The target is a transposase from Lactobacillus, possibly a single domain of it: MIVSFFVSKYSFDFKVKVVSEYLENHDSMNGLSKKYKINISIIRKWIHQAEQNGLSSLQVKHSKRVYSPDFKIDVVRYYLNNPNLGELPVATKFNIHSSKVFSWVKKFKHEGIAGLLPKQKGRPSRMSKKIKY

We start from this 93-residue minibinder: SFLTDAQEDSLIEEINDLIWDIYNDNGLDYGEELPEEIYQDLIETIEYFGIFTKEEIEEIMEMRYEFVESGELDFYDAIDEAVAQMIEKKANQ

Predicted complex (target, then binder):
Amino acid sequence: MIVSFFVSKYSFDFKVKVVSEYLENHDSMNGLSKKYKINISIIRKWIHQAEQNGLSSLQVKHSKRVYSPDFKIDVVRYYLNNPNLGELPVATKFNIHSSKVFSWVKKFKHEGIAGLLPKQKGRPSRMSKKIKY
Amino acid sequence: SFLTDAQEDSLIEEINDLIWDIYNDNGLDYGEELPEEIYQDLIETIEYFGIFTKEEIEEIMEMRYEFVESGELDFYDAIDEAVAQMIEKKANQ
């Protein structure tokens, strides 16, 4: 089975509809929560997102940031060649969050270059305990 | 609360991007069960942010799982809500 992305329960058009009713003063957050039977924290999140970044930002993120192996290698190489800098200055240089530097350096130290390469998709090569997400 | 709205939004965005990177690098589709080793690596990397304990992060991931399984939220919206609820819980402690 090929499944690339989860489909949101709430379509982009539906989110826009709900948020627009709030922005046009047709209803309150509490009113919208009751009307649509949606947790108010979810509605507040949509409204905040739209107010900060516009209605178009309510789209499901299907275009995710992709980091190439060459980019990861460059980041890790720079980190290791500049041991006095730490993760944050390196992250700033490459315009990424410092958690990416931390994660990729850790994978490199564990597996070498192989840890920075994508694994083959669809192989259930290691059956582990089922865990919740 | 102990985070500004901008700090919360930034934290959520980077957690989502980290999760996506890990799924993509391991050839996993979103919602696929993470092998235990990869799951622990994810937890440790989120712990690096210095905001949540490992126990709190596990609770976040459980909330996210429940939101996705119920069909209530997509994967990104689920983590956003789970993190927001954990932040609120911590602010009330």

Every structure and every change in binding described here comes from computer prediction, and none has been measured in the lab.

Our first step is E to A at position 66, in the binder's third helix, where the glutamate has no stable contact with the target. The prediction is essentially unchanged. Alanine makes no lasting contact either, which probably explains the indifference, and the starting design remains the current lead.

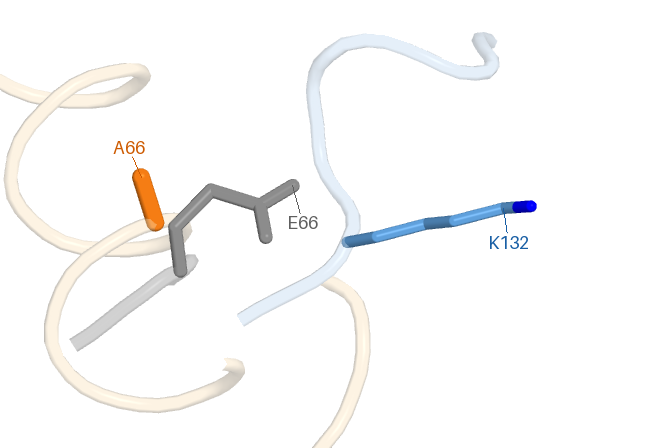
E to A at position 66 near target K132, with the old side chain gray, the new one orange and target residues blue. These views use one predicted model apiece and draw its polar contacts as dashes; a bond that most other predictions lack is treated as absent in the text.

Next comes Y to V at position 30, a loop residue that just grazes the target's F6. The two designs come out about level, so we keep tyrosine. Valine finds no steady partner, suggesting that the brush with F6 contributes little.

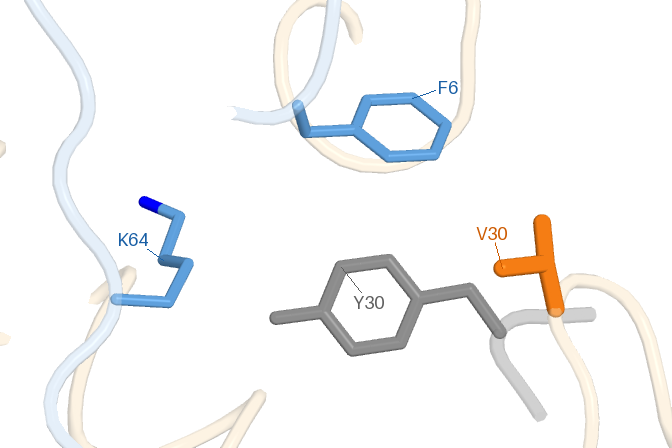
Y to V at position 30, with target F6 and K64.

Now take Y to E at position 76, in helix 4, where the ring rests against the target's K64. This mutation comes out ahead in the prediction and gives us a new current lead. Glutamate forms a salt bridge with K64 and lies against target K61. The binder also shifts, pairing its D5 and D9 with target R44, although its D17 loses contact with target Y67. An acid plausibly suits these neighboring lysines better than a neutral ring does.

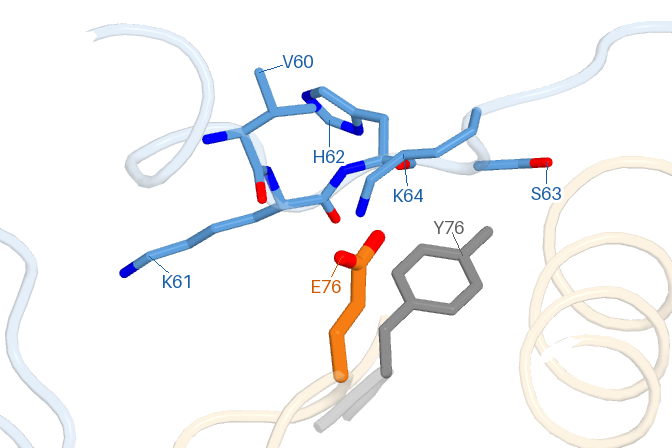
Y to E at position 76, with target residues V60 through K64.

In helix 2 we try E to D at position 36, which has no regular partner on the target. Predicted binding holds steady, and the current lead stands. The shorter acid keeps the charge and likewise stays out of contact.

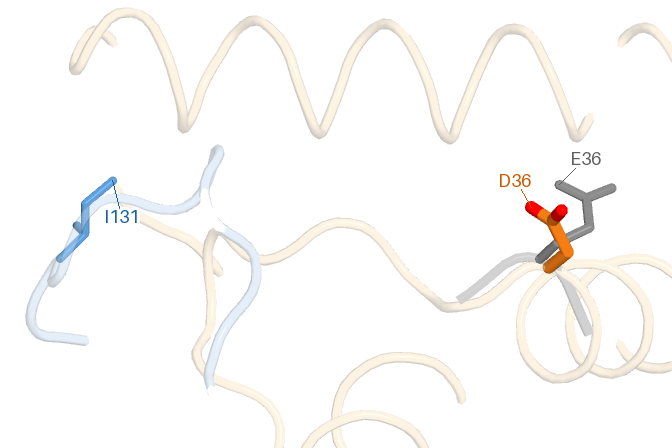
E to D at position 36, with target I131.

The next step is W to Q at position 20, in helix 1, where tryptophan now leans on the target's H62. The mutation is computed to be about neutral and is set aside. Glutamine settles against target K64, which swaps its salt bridge from the binder's E76 to its D21. Gains and losses may simply cancel.

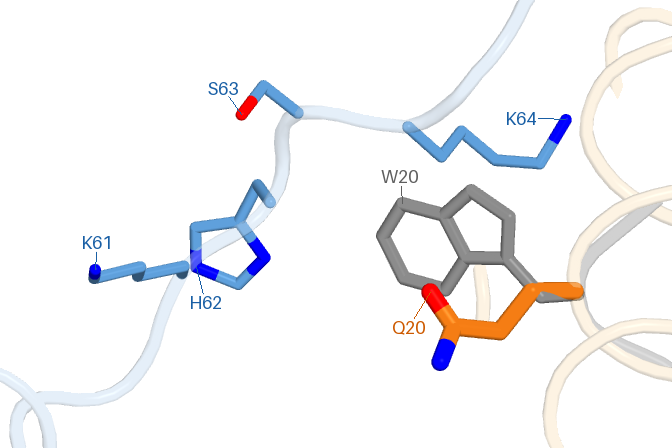
W to Q at position 20, with target residues K61 through K64.

Consider E to L at position 76, where the glutamate touches target K61 and pairs with K64. Leucine falls far behind in the prediction, so glutamate stays. The binder can no longer be placed reliably on the target, leaving us no contacts to interpret. A reasonable inference is that a hydrophobic side chain cannot replace a negative charge beside these lysines.

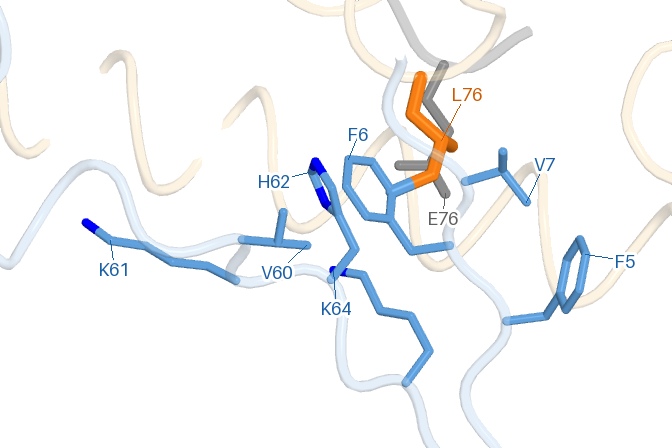
E to L at position 76, with target residues including F6, K61 and K64.

One turn along helix 4 is D to W at position 80. The aspartate sits against the target's K45 and forms a salt bridge with it. This variant is predicted to bind more weakly, and we drop it. Tryptophan still touches K45 but cannot pair with its charge, and the binder moves, separating its E72 from target K9. Both the lost charge and the added bulk could contribute.

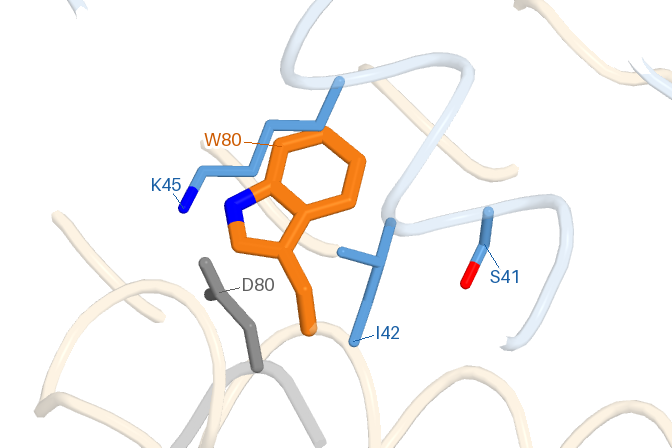
D to W at position 80, with target S41, I42 and K45.

What about Y to L at position 48? This helix 2 tyrosine lies across the target's E87, S98, S99 and F102. The prediction is roughly a tie, and tyrosine is retained. Leucine keeps only F102, but the binder repositions and gains other contacts, including a hydrogen bond from its E14 to target S99, which may compensate.

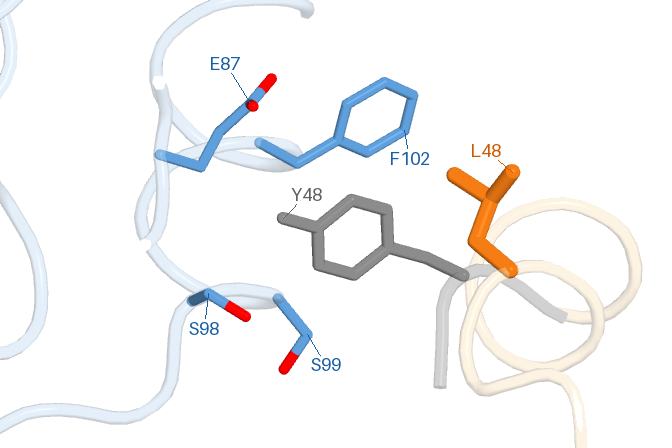
Y to L at position 48, with target E87, S98, S99 and F102.

Also in helix 2 is Q to E at position 40, where glutamine makes no consistent target contact. We see no real change in predicted binding and keep the current lead. The glutamate finds no partner either, although the binder's nearby E44 settles against target F102 and K106.

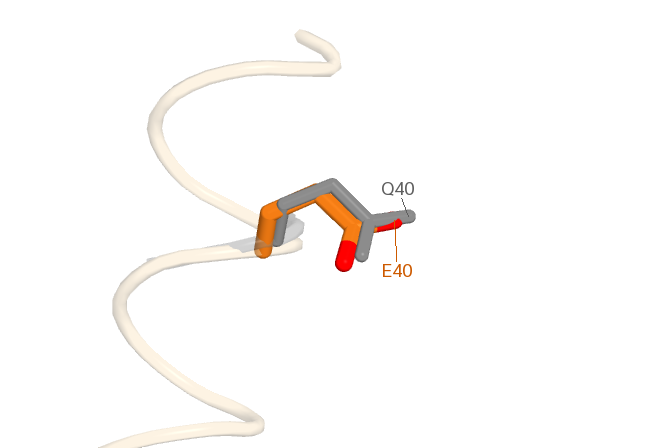
Q to E at position 40, with no target residue close enough to draw.

Then we have E to M at position 44, replacing a helix 2 salt bridge to the target's K106. The variant comes out even in the prediction and is not carried forward. Methionine lies along that same lysine, so nonpolar contact may make up for the missing charge pair.

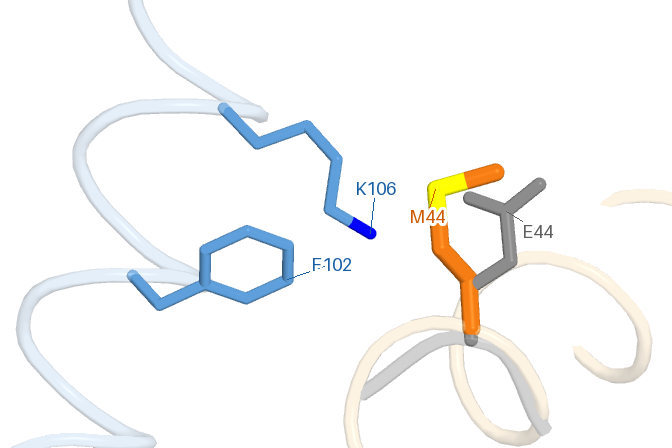
E to M at position 44, with target F102 and K106.

Back in helix 1, the mutation is I to E at position 22, where isoleucine only skims the target's K107. This design is predicted to bind more tightly and becomes the current lead. The glutamate makes a salt bridge with K107, the likely source of the gain. Meanwhile, the bridge between binder E76 and target K64 drops away.

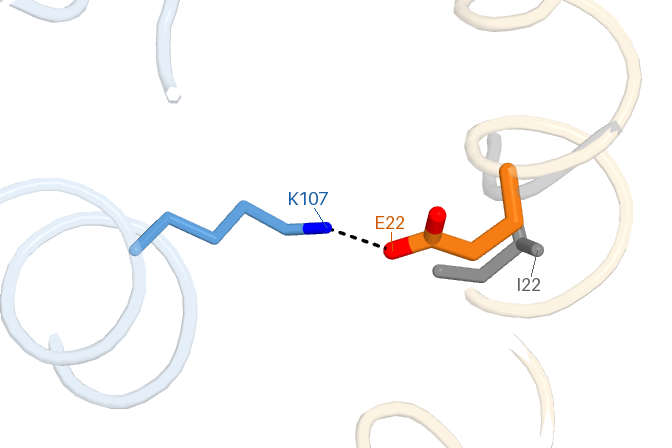
I to E at position 22, with target K107.

Earlier in that helix we try D to S at position 9, whose aspartate nestles against the target's R44 in a salt bridge. The mutation is computed to be unfavorable, so aspartate stays. Serine touches target H48 instead, and farther off, the binder's D29 and E72 lose contacts with target K121 and K9, respectively. A small neutral side chain seems a poor substitute for an acid facing arginine.

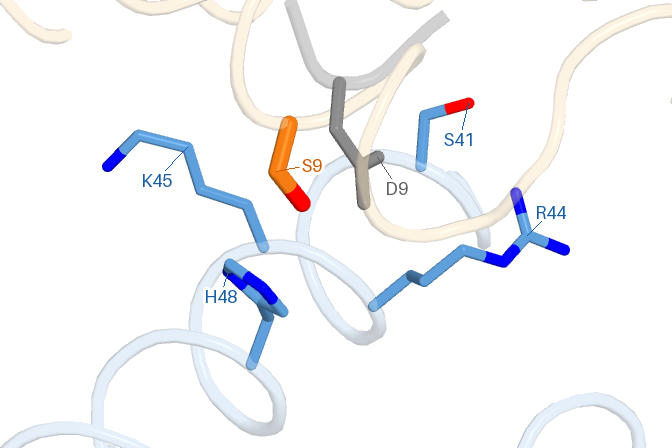
D to S at position 9, with target S41, R44, K45 and H48.

Now comes E to Q at position 76, where the current lead's glutamate rests on target K61. Predicted binding is far weaker, and we keep glutamate. Glutamine, nearly the same shape but uncharged, only brushes target K64. Since tyrosine, leucine and glutamine all trail glutamate, negative charge near these lysines appears to matter even without a persistent salt bridge.

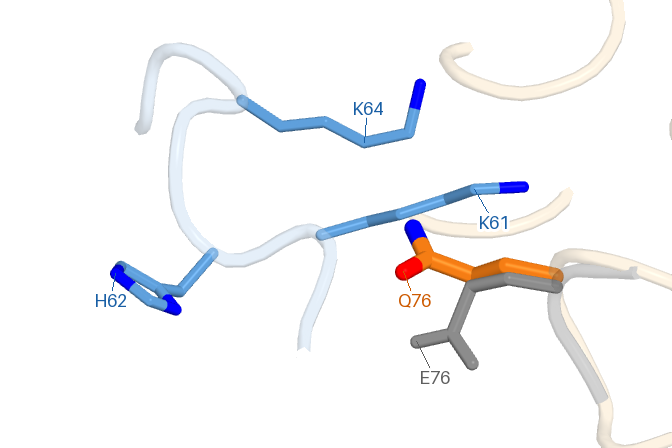
E to Q at position 76, with target K61, H62 and K64.

We revisit Q to E at position 40, now with the binder's E22 in place and the glutamine still without a partner. Again the prediction hardly moves, and the current lead is unchanged. The glutamate makes no stable contact, suggesting that extra negative charge helps only where the target can meet it.

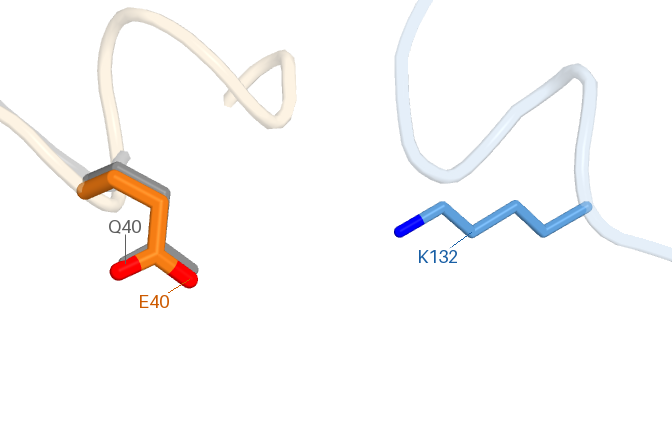
Q to E at position 40, with target K132.

In the loop before helix 4, the step is L to E at position 73. Leucine tucks against the target's K9 and Y10. The variant comes out behind in the prediction and is discarded. Glutamate leaves both for a glancing contact with target K61, and the binder's neighboring E72 loses its hold on K9, backbone hydrogen bond included. Leucine's hydrophobic packing probably keeps this loop seated.

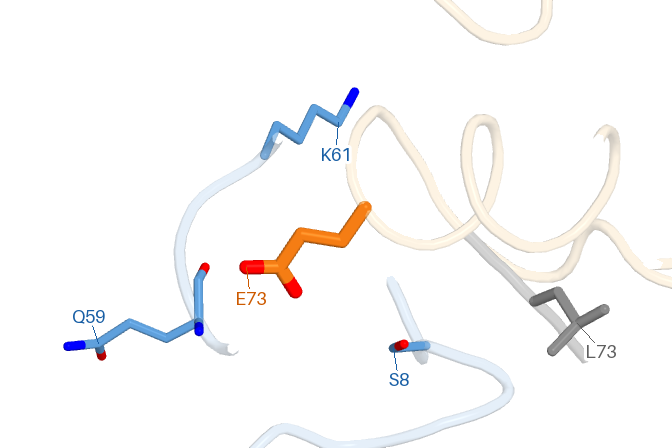
L to E at position 73, with the old binder overlaid on the new pose beside target S8, Q59 and K61.

Next is L to Y at position 18, in helix 1, where leucine lightly touches the target's S99 and K100. Weaker binding is predicted, so leucine remains. Tyrosine only grazes target K100 and S103, while contacts elsewhere disappear, including the salt bridge from binder D41 to target K107. The larger ring may disturb the fit without adding a firm contact of its own.

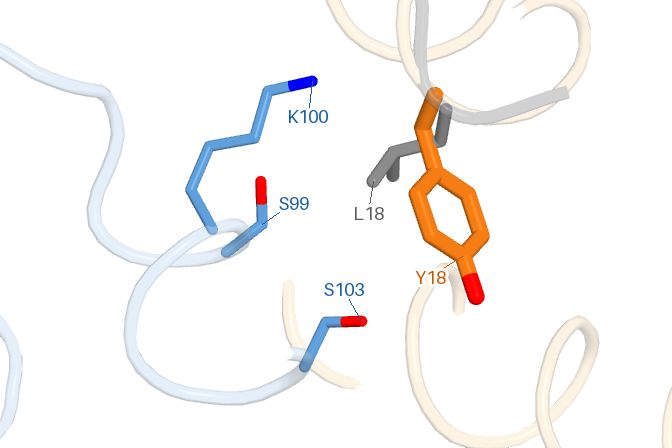
L to Y at position 18, with target S99, K100 and S103.

Take D to K at position 41, in helix 2. The aspartate pairs with the target's K106 and K107, and there is also a backbone hydrogen bond with K106. This mutation is computed to be strongly unfavorable, and we leave it out. Lysine reaches target E111 for a salt bridge, but the binder shifts, and its D25 and D29 lose their links to target K119 and K121. Repulsion from K106 and K107 is the likely cause.

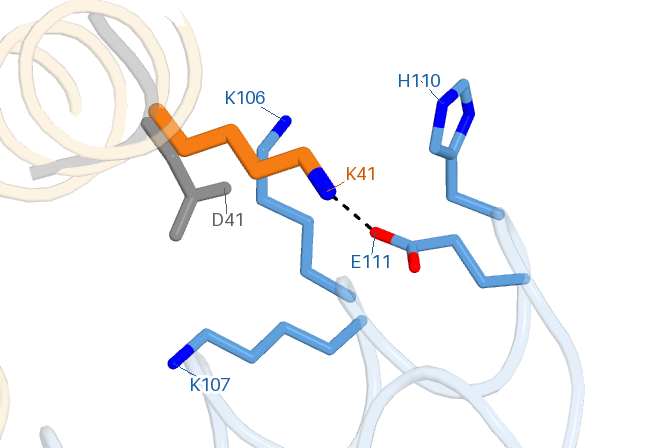
D to K at position 41, with target K106, K107, H110 and E111.

Farther along helix 2 is F to I at position 49, where the ring presses on the target's H97 and S99. Isoleucine comes out ahead in the prediction and joins the current lead. It scarcely reaches S99, but the binder's E14 and L18 now engage that serine, and its D17 pairs with target K100 instead of K64. Isoleucine's own contacts don't explain the gain; perhaps the smaller side chain lets helix 1 settle in.

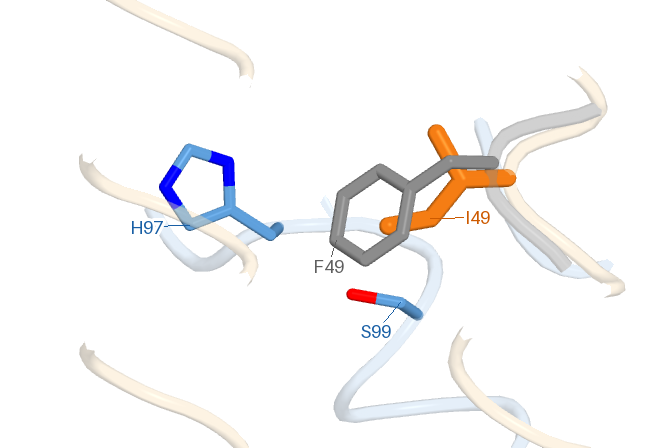
F to I at position 49, with target H97 and S99.

We turn to D to T at position 17, the helix 1 aspartate now paired with target K100. The prediction shows little difference, and aspartate stays. Threonine gives up the bridge and merely skims target K64. The binder's D21, which also pairs with K100 in the current lead, may cover the loss.

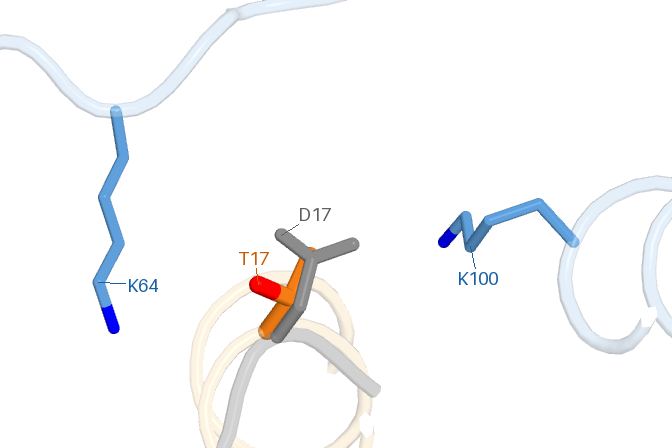
D to T at position 17, with target K64 and K100.

The best design of the series carries I to E at position 22, F to I at position 49 and Y to E at position 76. It comes out far ahead of the start in the prediction, with a confidently modelled interface.

Here is its sequence: SFLTDAQEDSLIEEINDLIWDEYNDNGLDYGEELPEEIYQDLIETIEYIGIFTKEEIEEIMEMRYEFVESGELDFEDAIDEAVAQMIEKKANQ

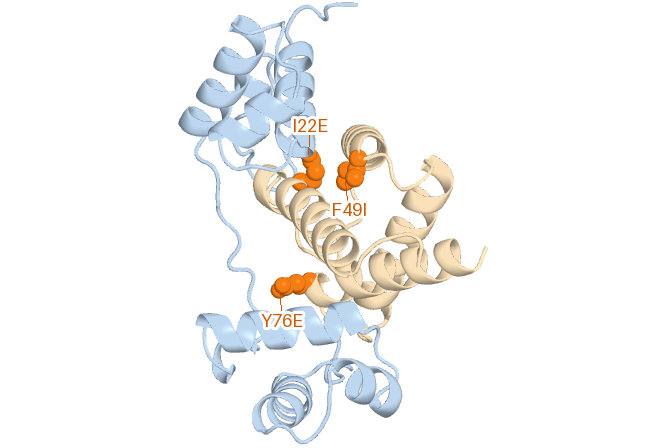
The whole final complex, with the target pale blue, the binder pale orange and side chains that differ from the start as orange spheres.

So what does this target want? The predictions favor acids placed against its lysines and arginine. On the binder, that means above all E76 near target K61 and K64, and D41 at target K106 and K107. They also favor binder E22, D9 and D80, facing target K107, R44 and K45, respectively.

Among the binder's nonpolar positions, the predictions prefer leucine at 73, against target Y10, and aliphatic side chains over aromatic rings at 18 and 49, near target S99. Positions 17, 20, 44 and 48 touch the target but tolerate the replacements tried, while mutations at 30, 36, 40 and 66, with little or no contact, make no clear difference.

For tighter predicted binding, avoid removing the charge at binder positions 9, 76 or 80, reversing it at 41, or putting an acid where position 73 needs hydrophobic packing.